# Reading edits to a minibinder against a DUF3717 protein

The target was a DUF3717 domain-containing protein from Burkholderiaceae, and the sequence used may represent a single domain of it.

Target sequence: MKANYSIADIEQAINYWTSHQAADSNLSLCPAARVLANIYGEMIYRRETSVAADALNGEQSRAIETALHQMELGLAP

Starting design, a helical minibinder of 92 residues: SEEEDKQLLIKELLKILDKFDEKAKKEGLTEEVKEEISEAMEEFAKKFEKIFKKNLNIIPKAFKEIMEMEMSELKREVFHEMFKSLMNYVFQ

The two are predicted to dock like this:
Amino acid sequence: MKANYSIADIEQAINYWTSHQAADSNLSLCPAARVLANIYGEMIYRRETSVAADALNGEQSRAIETALHQMELGLAP
Amino acid sequence: SEEEDKQLLIKELLKILDKFDEKAKKEGLTEEVKEEISEAMEEFAKKFEKIFKKNLNIIPKAFKEIMEMEMSELKREVFHEMFKSLMNYVFQ
Repeated sequence: MKANYSIADIEQAINYWTSHQAADSNLSLCPAARVLANIYGEMIYRRETSVAADALNGEQSRAIETALHQMELGLAP
Repeated sequence: SEEEDKQLLIKELLKILDKFDEKAKKEGLTEEVKEEISEAMEEFAKKFEKIFKKNLNIIPKAFKEIMEMEMSELKREVFHEMFKSLMNYVFQ
């Protein structure tokens, strides 16, 4: 497990969650993408390039950890 | 292509950003201006809905490219409001 997530990690996790949402979704199937997008927007605004893993709540941690782990295994959501 | 779609989004986002940067300079980033930004981002999302449904990850990519540009603190605040409005509309 990582002690910190880079802004690139957040970007990749958002990409993971959004990559298969397309044609069938009228609702966000991506609560995970939304919570990560909020982290991303704050980091960009504050000019931060990383966020500590222990600063994330459970929903945020699951969103990024699941995405990074699944991408490492070559799996889609 | 994704690159062509991204550049199209960036072009439109910069037009909106320039408009509201000028408005915020004159009026401040008031709640009224933020509401106008939100309405503009709704229109933006509707206009490019097909691109977004095909590839939602294009949104953070386009925003990152713009955020890497040099801009004043006020302009960055305006753009941050644009991003928040778009995310709330598209994902909710």

The site on the target was mostly helical, taking in residues from E11 to T18 and from A33 to Y45, along with loop residues such as L29 and R47. All structures and binding outcomes here came from computation, and none was measured. Each variant was made from the best design so far, called the incumbent, and compared with it.

## 1. F to Y at position 83

F83 lay in the binder's fourth helix. Its contacts were unknown, because the starting design could not be placed reliably on the target.

The variant ranked higher and became the incumbent. Y83 rested against target A37 and G41 and hydrogen-bonded to the backbone of A37. Tyrosine is phenylalanine with an added hydroxyl, which probably anchored the ring over these small residues, where the backbone is easy to reach.

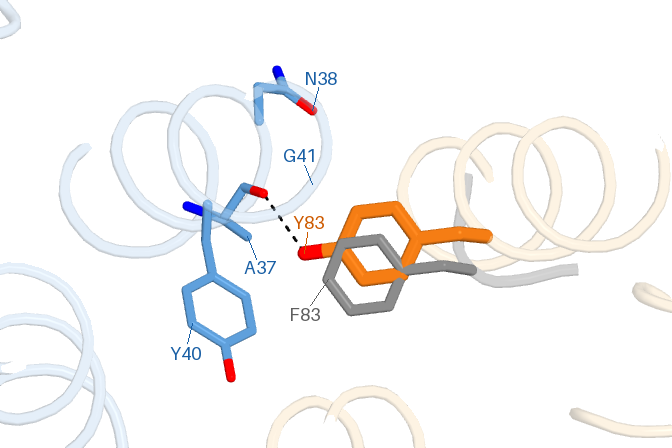
F to Y at position 83, with the old side chain in gray, the new one in orange and target A37, N38, Y40 and G41 in blue. Here and below, any dashes link polar atoms that lie close in one sampled model; the text counts only contacts that most of the models share.

## 2. Y to W at position 83

Tryptophan replaced the tyrosine that covered target A37 and G41 and bonded to the A37 backbone.

This was a poorer predicted binder, so Y83 stayed. The model no longer settled on a binding arrangement. Tryptophan is bulkier and, like phenylalanine, lacks the hydroxyl, suggesting that an aromatic ring alone was not enough.

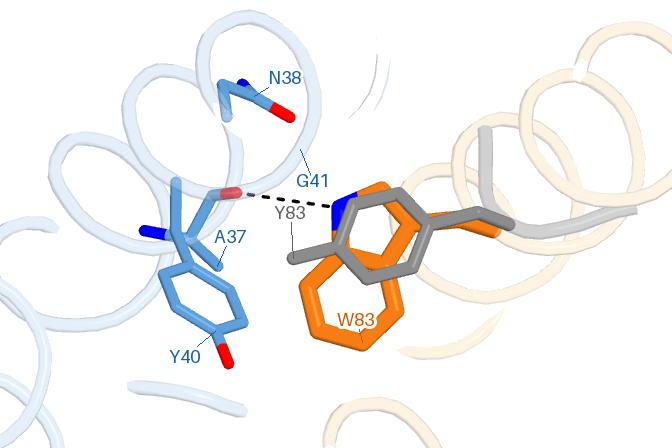
Y to W at position 83, beside target A37, N38, Y40 and G41.

## 3. E to Q at position 73

E73, in the binder's fourth helix, formed a salt bridge with target R47. Glutamine has a similar shape but no charge.

The edit was predicted to be neutral and was not kept. Q73 hydrogen-bonded to target Y45, while binder N57 lost its bond to target T18. The new bond may have offset the losses.

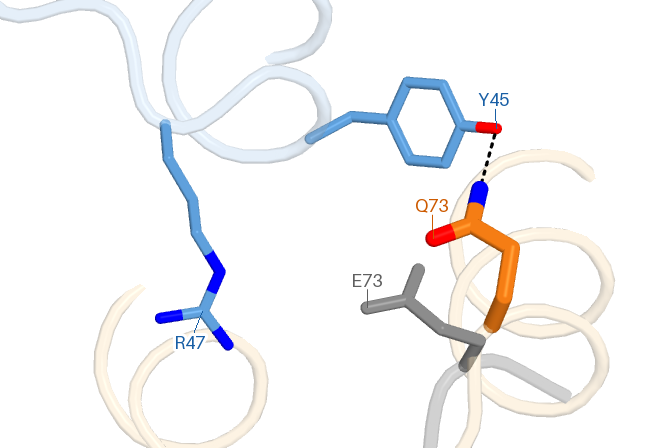
E to Q at position 73, with target Y45 and R47.

## 4. N to S at position 57

N57, in the binder's third helix, lay against target N15 and hydrogen-bonded to T18.

The ranking hardly moved, and the incumbent stood. The shorter serine only grazed those residues, which suggested that the asparagine's contacts contributed little.

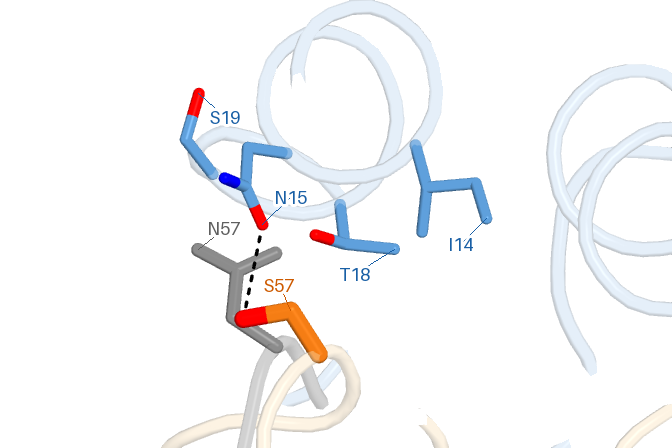
N to S at position 57, near target I14, N15, T18 and S19.

## 5. R to W at position 76

From the fourth helix, binder R76 hydrogen-bonded to the backbone of target I44 and Y45. It also leaned on target R47, despite their shared positive charge.

The variant ranked far lower and was discarded. It had no dependable placement on the target. Arginine can donate hydrogen bonds to the carbonyls exposed at a helix end, and rigid tryptophan probably could not reproduce that geometry.

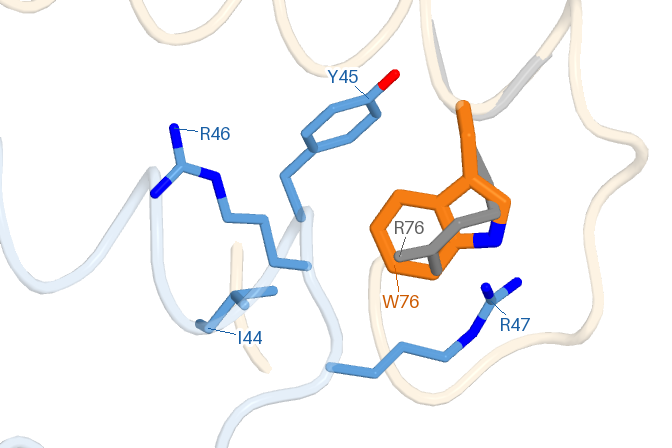
R to W at position 76, overlaid on the incumbent's pose, with target I44, Y45, R46 and R47.

## 6. E to R at position 73

This edit reversed the charge of the binder glutamate that paired with target R47.

Binding was predicted to be weaker, and E73 was retained. The complex was too uncertain to read contacts from. Since uncharged glutamine had been tolerated, repulsion from target R47 was a likelier cause than loss of the salt bridge alone.

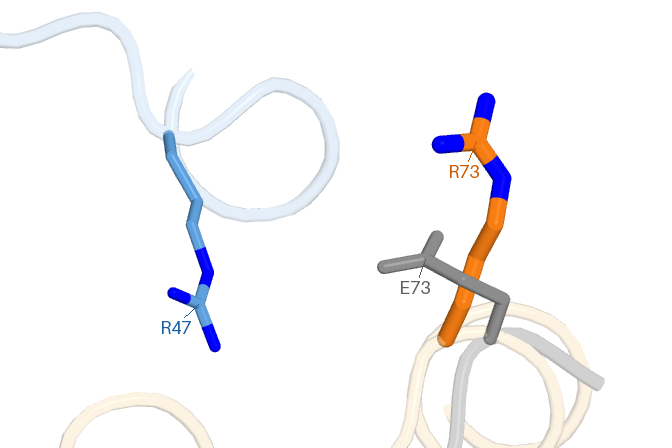
E to R at position 73, beside target R47.

## 7. K to R at position 64

K64, in the binder's third helix, formed a salt bridge with target E11 and lay along E11, Y40 and I44.

The variant ranked lower and was set aside. R64 kept the salt bridge and the Y40 contact but no longer touched I44. Elsewhere, hydrogen bonds disappeared between binder N57 and target T18, and between the binder's F91 backbone and target R34. Arginine's broader tip may have shifted the fit.

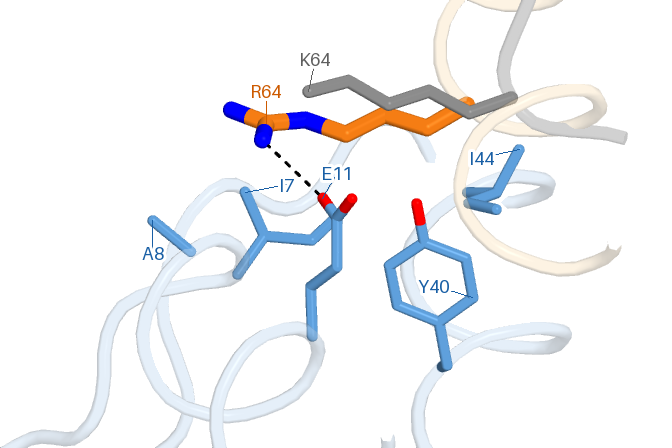
K to R at position 64, among target I7, A8, E11, Y40 and I44.

## 8. K to M at position 64

Methionine, long and flexible but uncharged, replaced the lysine that met target E11, Y40 and I44.

The edit was predicted to be strongly deleterious, and K64 remained. No trustworthy pose emerged. Taken with the arginine result, this suggested that positive charge mattered most here, with lysine's slender shape a further advantage.

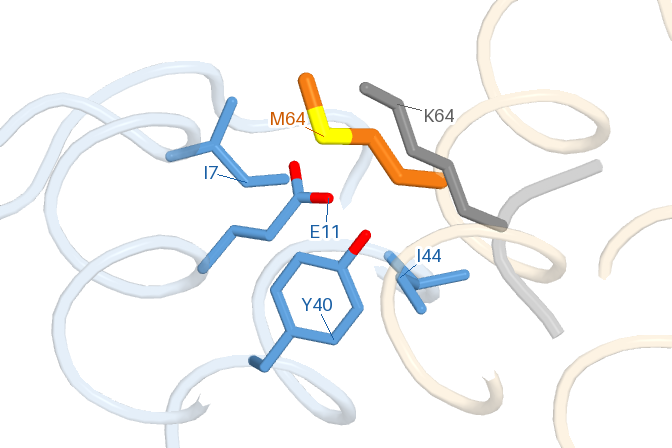
K to M at position 64, with target I7, E11, Y40 and I44.

## 9. H to Y at position 80

H80, in the binder's fourth helix, hydrogen-bonded to target E42 and touched Y45.

The variant was a better predicted binder and took over as incumbent. Y80 gave up the hydrogen bond but spread across target G41, E42 and Y45, and binder F63 gained contact with G41. This broader coverage apparently outweighed losses elsewhere: binder N57 and E77 stopped packing against target N15 and Y45, respectively, and the binder's F91 backbone lost its bond to target R34.

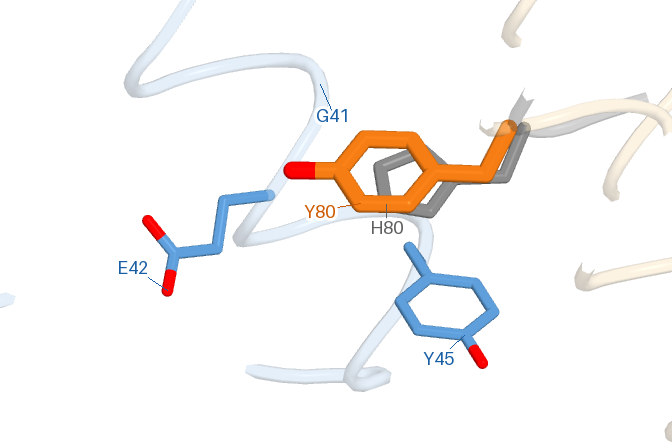
H to Y at position 80, beside target G41, E42 and Y45.

## 10. F to Y at position 63

F63, in the binder's third helix, sat against target G41 and I44.

The variant was predicted to bind more tightly, and the edit was carried forward. Y63 preserved those contacts and added a hydrogen bond to the G41 backbone, while binder N57 regained its packing against target N15. As at position 83, the hydroxyl probably secured a ring that already fitted.

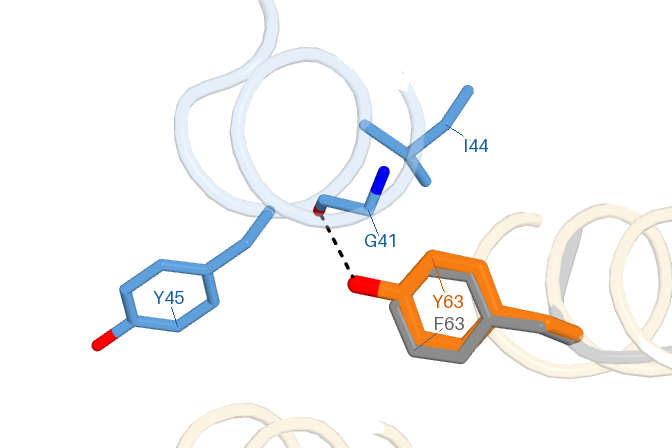
F to Y at position 63, with target G41, I44 and Y45.

## 11. N to S at position 57

Serine was tried in the new incumbent, where binder N57 touched target N15 and hydrogen-bonded to both N15 and T18.

Predicted binding was essentially unchanged, so N57 stayed. S57 rested on T18 without those bonds. Polar groups near an interface's edge can often bond to water instead, which may explain the indifference.

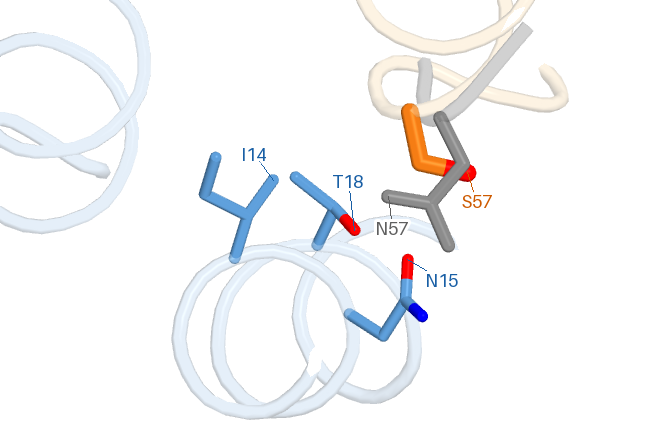
N to S at position 57, beside target I14, N15 and T18.

## 12. M to W at position 67

M67, in the binder's third helix, nestled against target I44 and Y45.

This was a much poorer predicted binder and was dropped. W67 touched the same residues, and binder K53 gained contact with target S25, so the contacts did not explain the fall. The large, rigid ring may have been harder to accommodate than methionine.

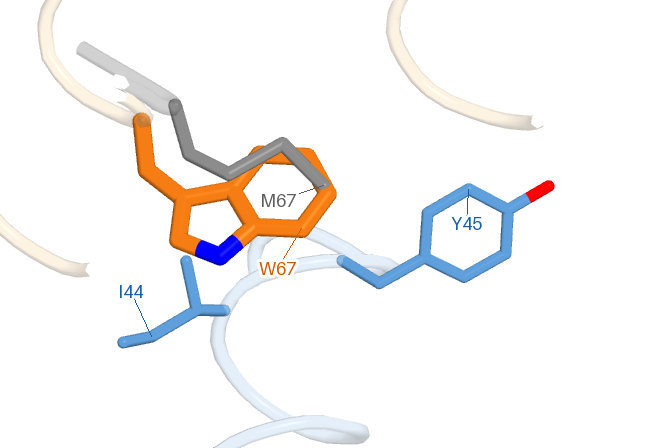
M to W at position 67, with target I44 and Y45.

## 13. Y to L at position 63

Leucine replaced the tyrosine that lay on target G41 and I44 and bonded to the G41 backbone.

The variant ranked lower, leaving Y63 in place. L63 still reached both residues but made no hydrogen bond, and binder N57 shifted its packing from target N15 to T18. As with phenylalanine, nonpolar contact seemed to supply only part of what tyrosine offered.

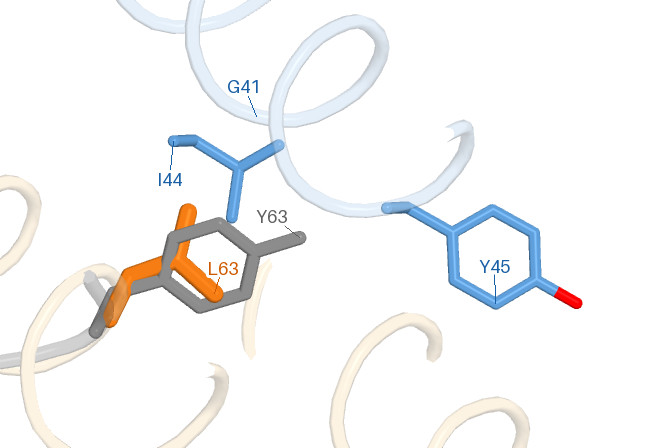
Y to L at position 63, near target G41, I44 and Y45.

## 14. Y to R at position 63

The same tyrosine, set against target G41 and I44, was exchanged for arginine, another hydrogen-bond donor.

The variant was predicted to bind far more weakly and was not kept. Its position on the target was uncertain. A flexible, charged side chain was probably costly to bury beside I44, where even leucine had preserved the packing.

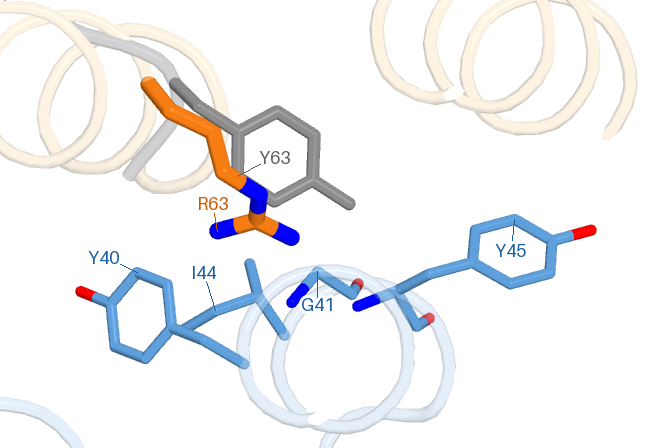
Y to R at position 63, overlaid on the incumbent's pose, with target Y40, G41, I44 and Y45.

## 15. M to V at position 87

M87, in the binder's fourth helix, made only glancing contact with target A37 and N38.

The edit was predicted to be beneficial, giving a new incumbent. V87 settled against A37, although binder N57 lost its packing against target N15. Compact valine may have fitted the alanine more closely while having less flexibility to lose on binding.

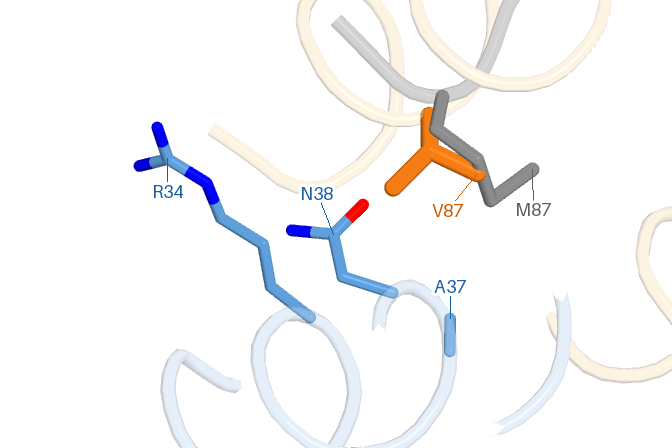
M to V at position 87, beside target R34, A37 and N38.

## 16. L to P at position 56

L56, in the binder's third helix, contacted target T18 and L29.

The variant ranked about level with the incumbent, which was retained. P56 kept the T18 contact but lost L29. Proline often disrupts helices, so its tolerance suggested that this position made few demands on either backbone or side chain.

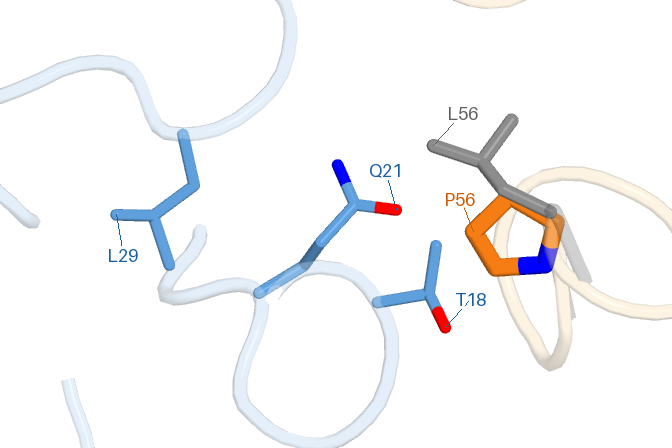
L to P at position 56, with target T18, Q21 and L29.

## 17. E to D at position 77

E77, in the binder's fourth helix, leaned on target Y45. Aspartate carries the same charge on a shorter side chain.

The predicted effect was neutral, and E77 stayed. D77 maintained the contact and added a hydrogen bond to Y45, which perhaps only repaid the cost of displacing water.

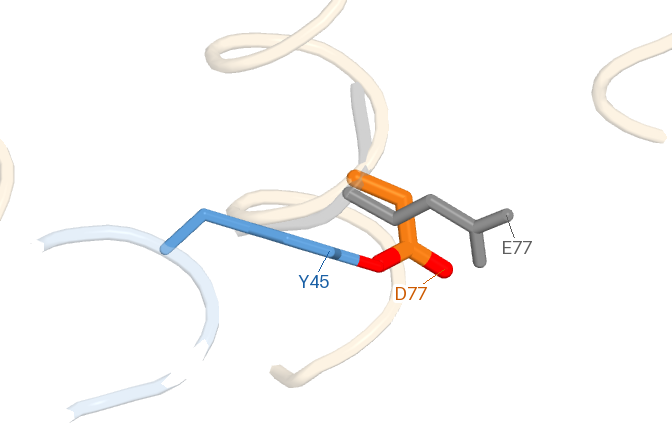
E to D at position 77, beside target Y45.

## 18. Q to V at position 92

Q92, in the loop at the binder's C terminus, brushed target L29 and R34.

The ranking was much the same, and the edit was not adopted. V92 only skimmed target C30. Neither side chain appeared engaged enough to matter.

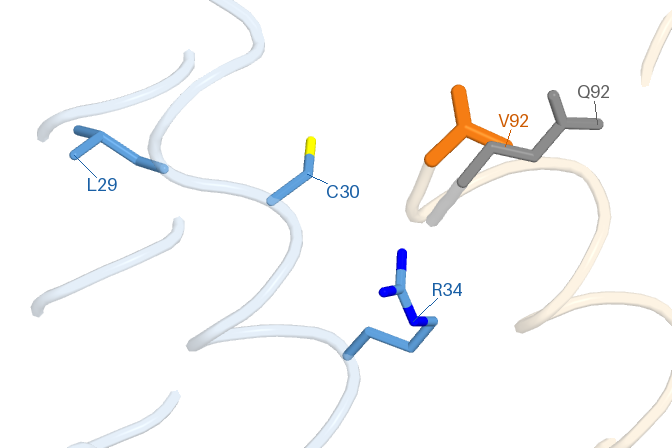
Q to V at position 92, near target L29, C30 and R34.

## The best design and what the target wants

Variant 15 was the best overall. It combined F to Y at position 83, H to Y at position 80, F to Y at position 63 and M to V at position 87. It ranked far higher than the start, and its interface was predicted with confidence.

Final sequence: SEEEDKQLLIKELLKILDKFDEKAKKEGLTEEVKEEISEAMEEFAKKFEKIFKKNLNIIPKAYKEIMEMEMSELKREVFYEMYKSLVNYVFQ

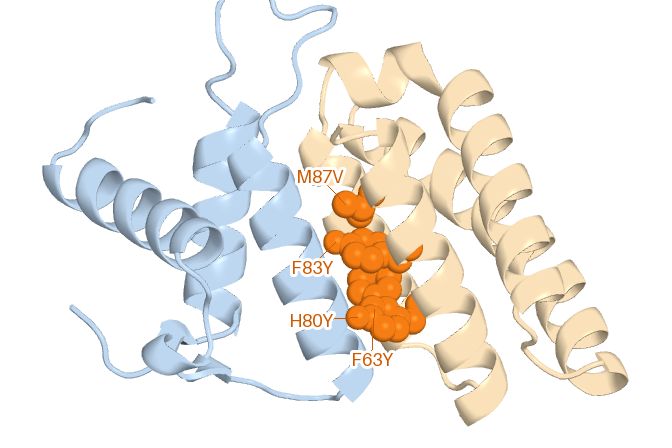
The final complex, with the target in pale blue, the binder in pale orange and the side chains that differ from the start as orange spheres.

The predictions favored a binder whose third and fourth helices covered the target helix from A37 to Y45. Tyrosines suited binder positions 63 and 83, where they combined packing with hydrogen bonds to the target backbone. Another tyrosine at 80 spanned target G41, E42 and Y45, while compact valine at 87 met A37 and flexible methionine at 67 met I44 and Y45. Around this core, the predictions favored lysine at 64, paired with target E11, and arginine at 76, bonded to the backbone of target I44 and Y45.

Binder positions 56, 57, 77 and 92 tolerated the edits tried, and 73 accepted either glutamate or glutamine. The choices predicted to weaken binding were tryptophan at 67, 76 or 83, arginine at 63, 64 or 73, methionine at 64, and nonpolar side chains lacking the tyrosine hydroxyl at 63 or 83.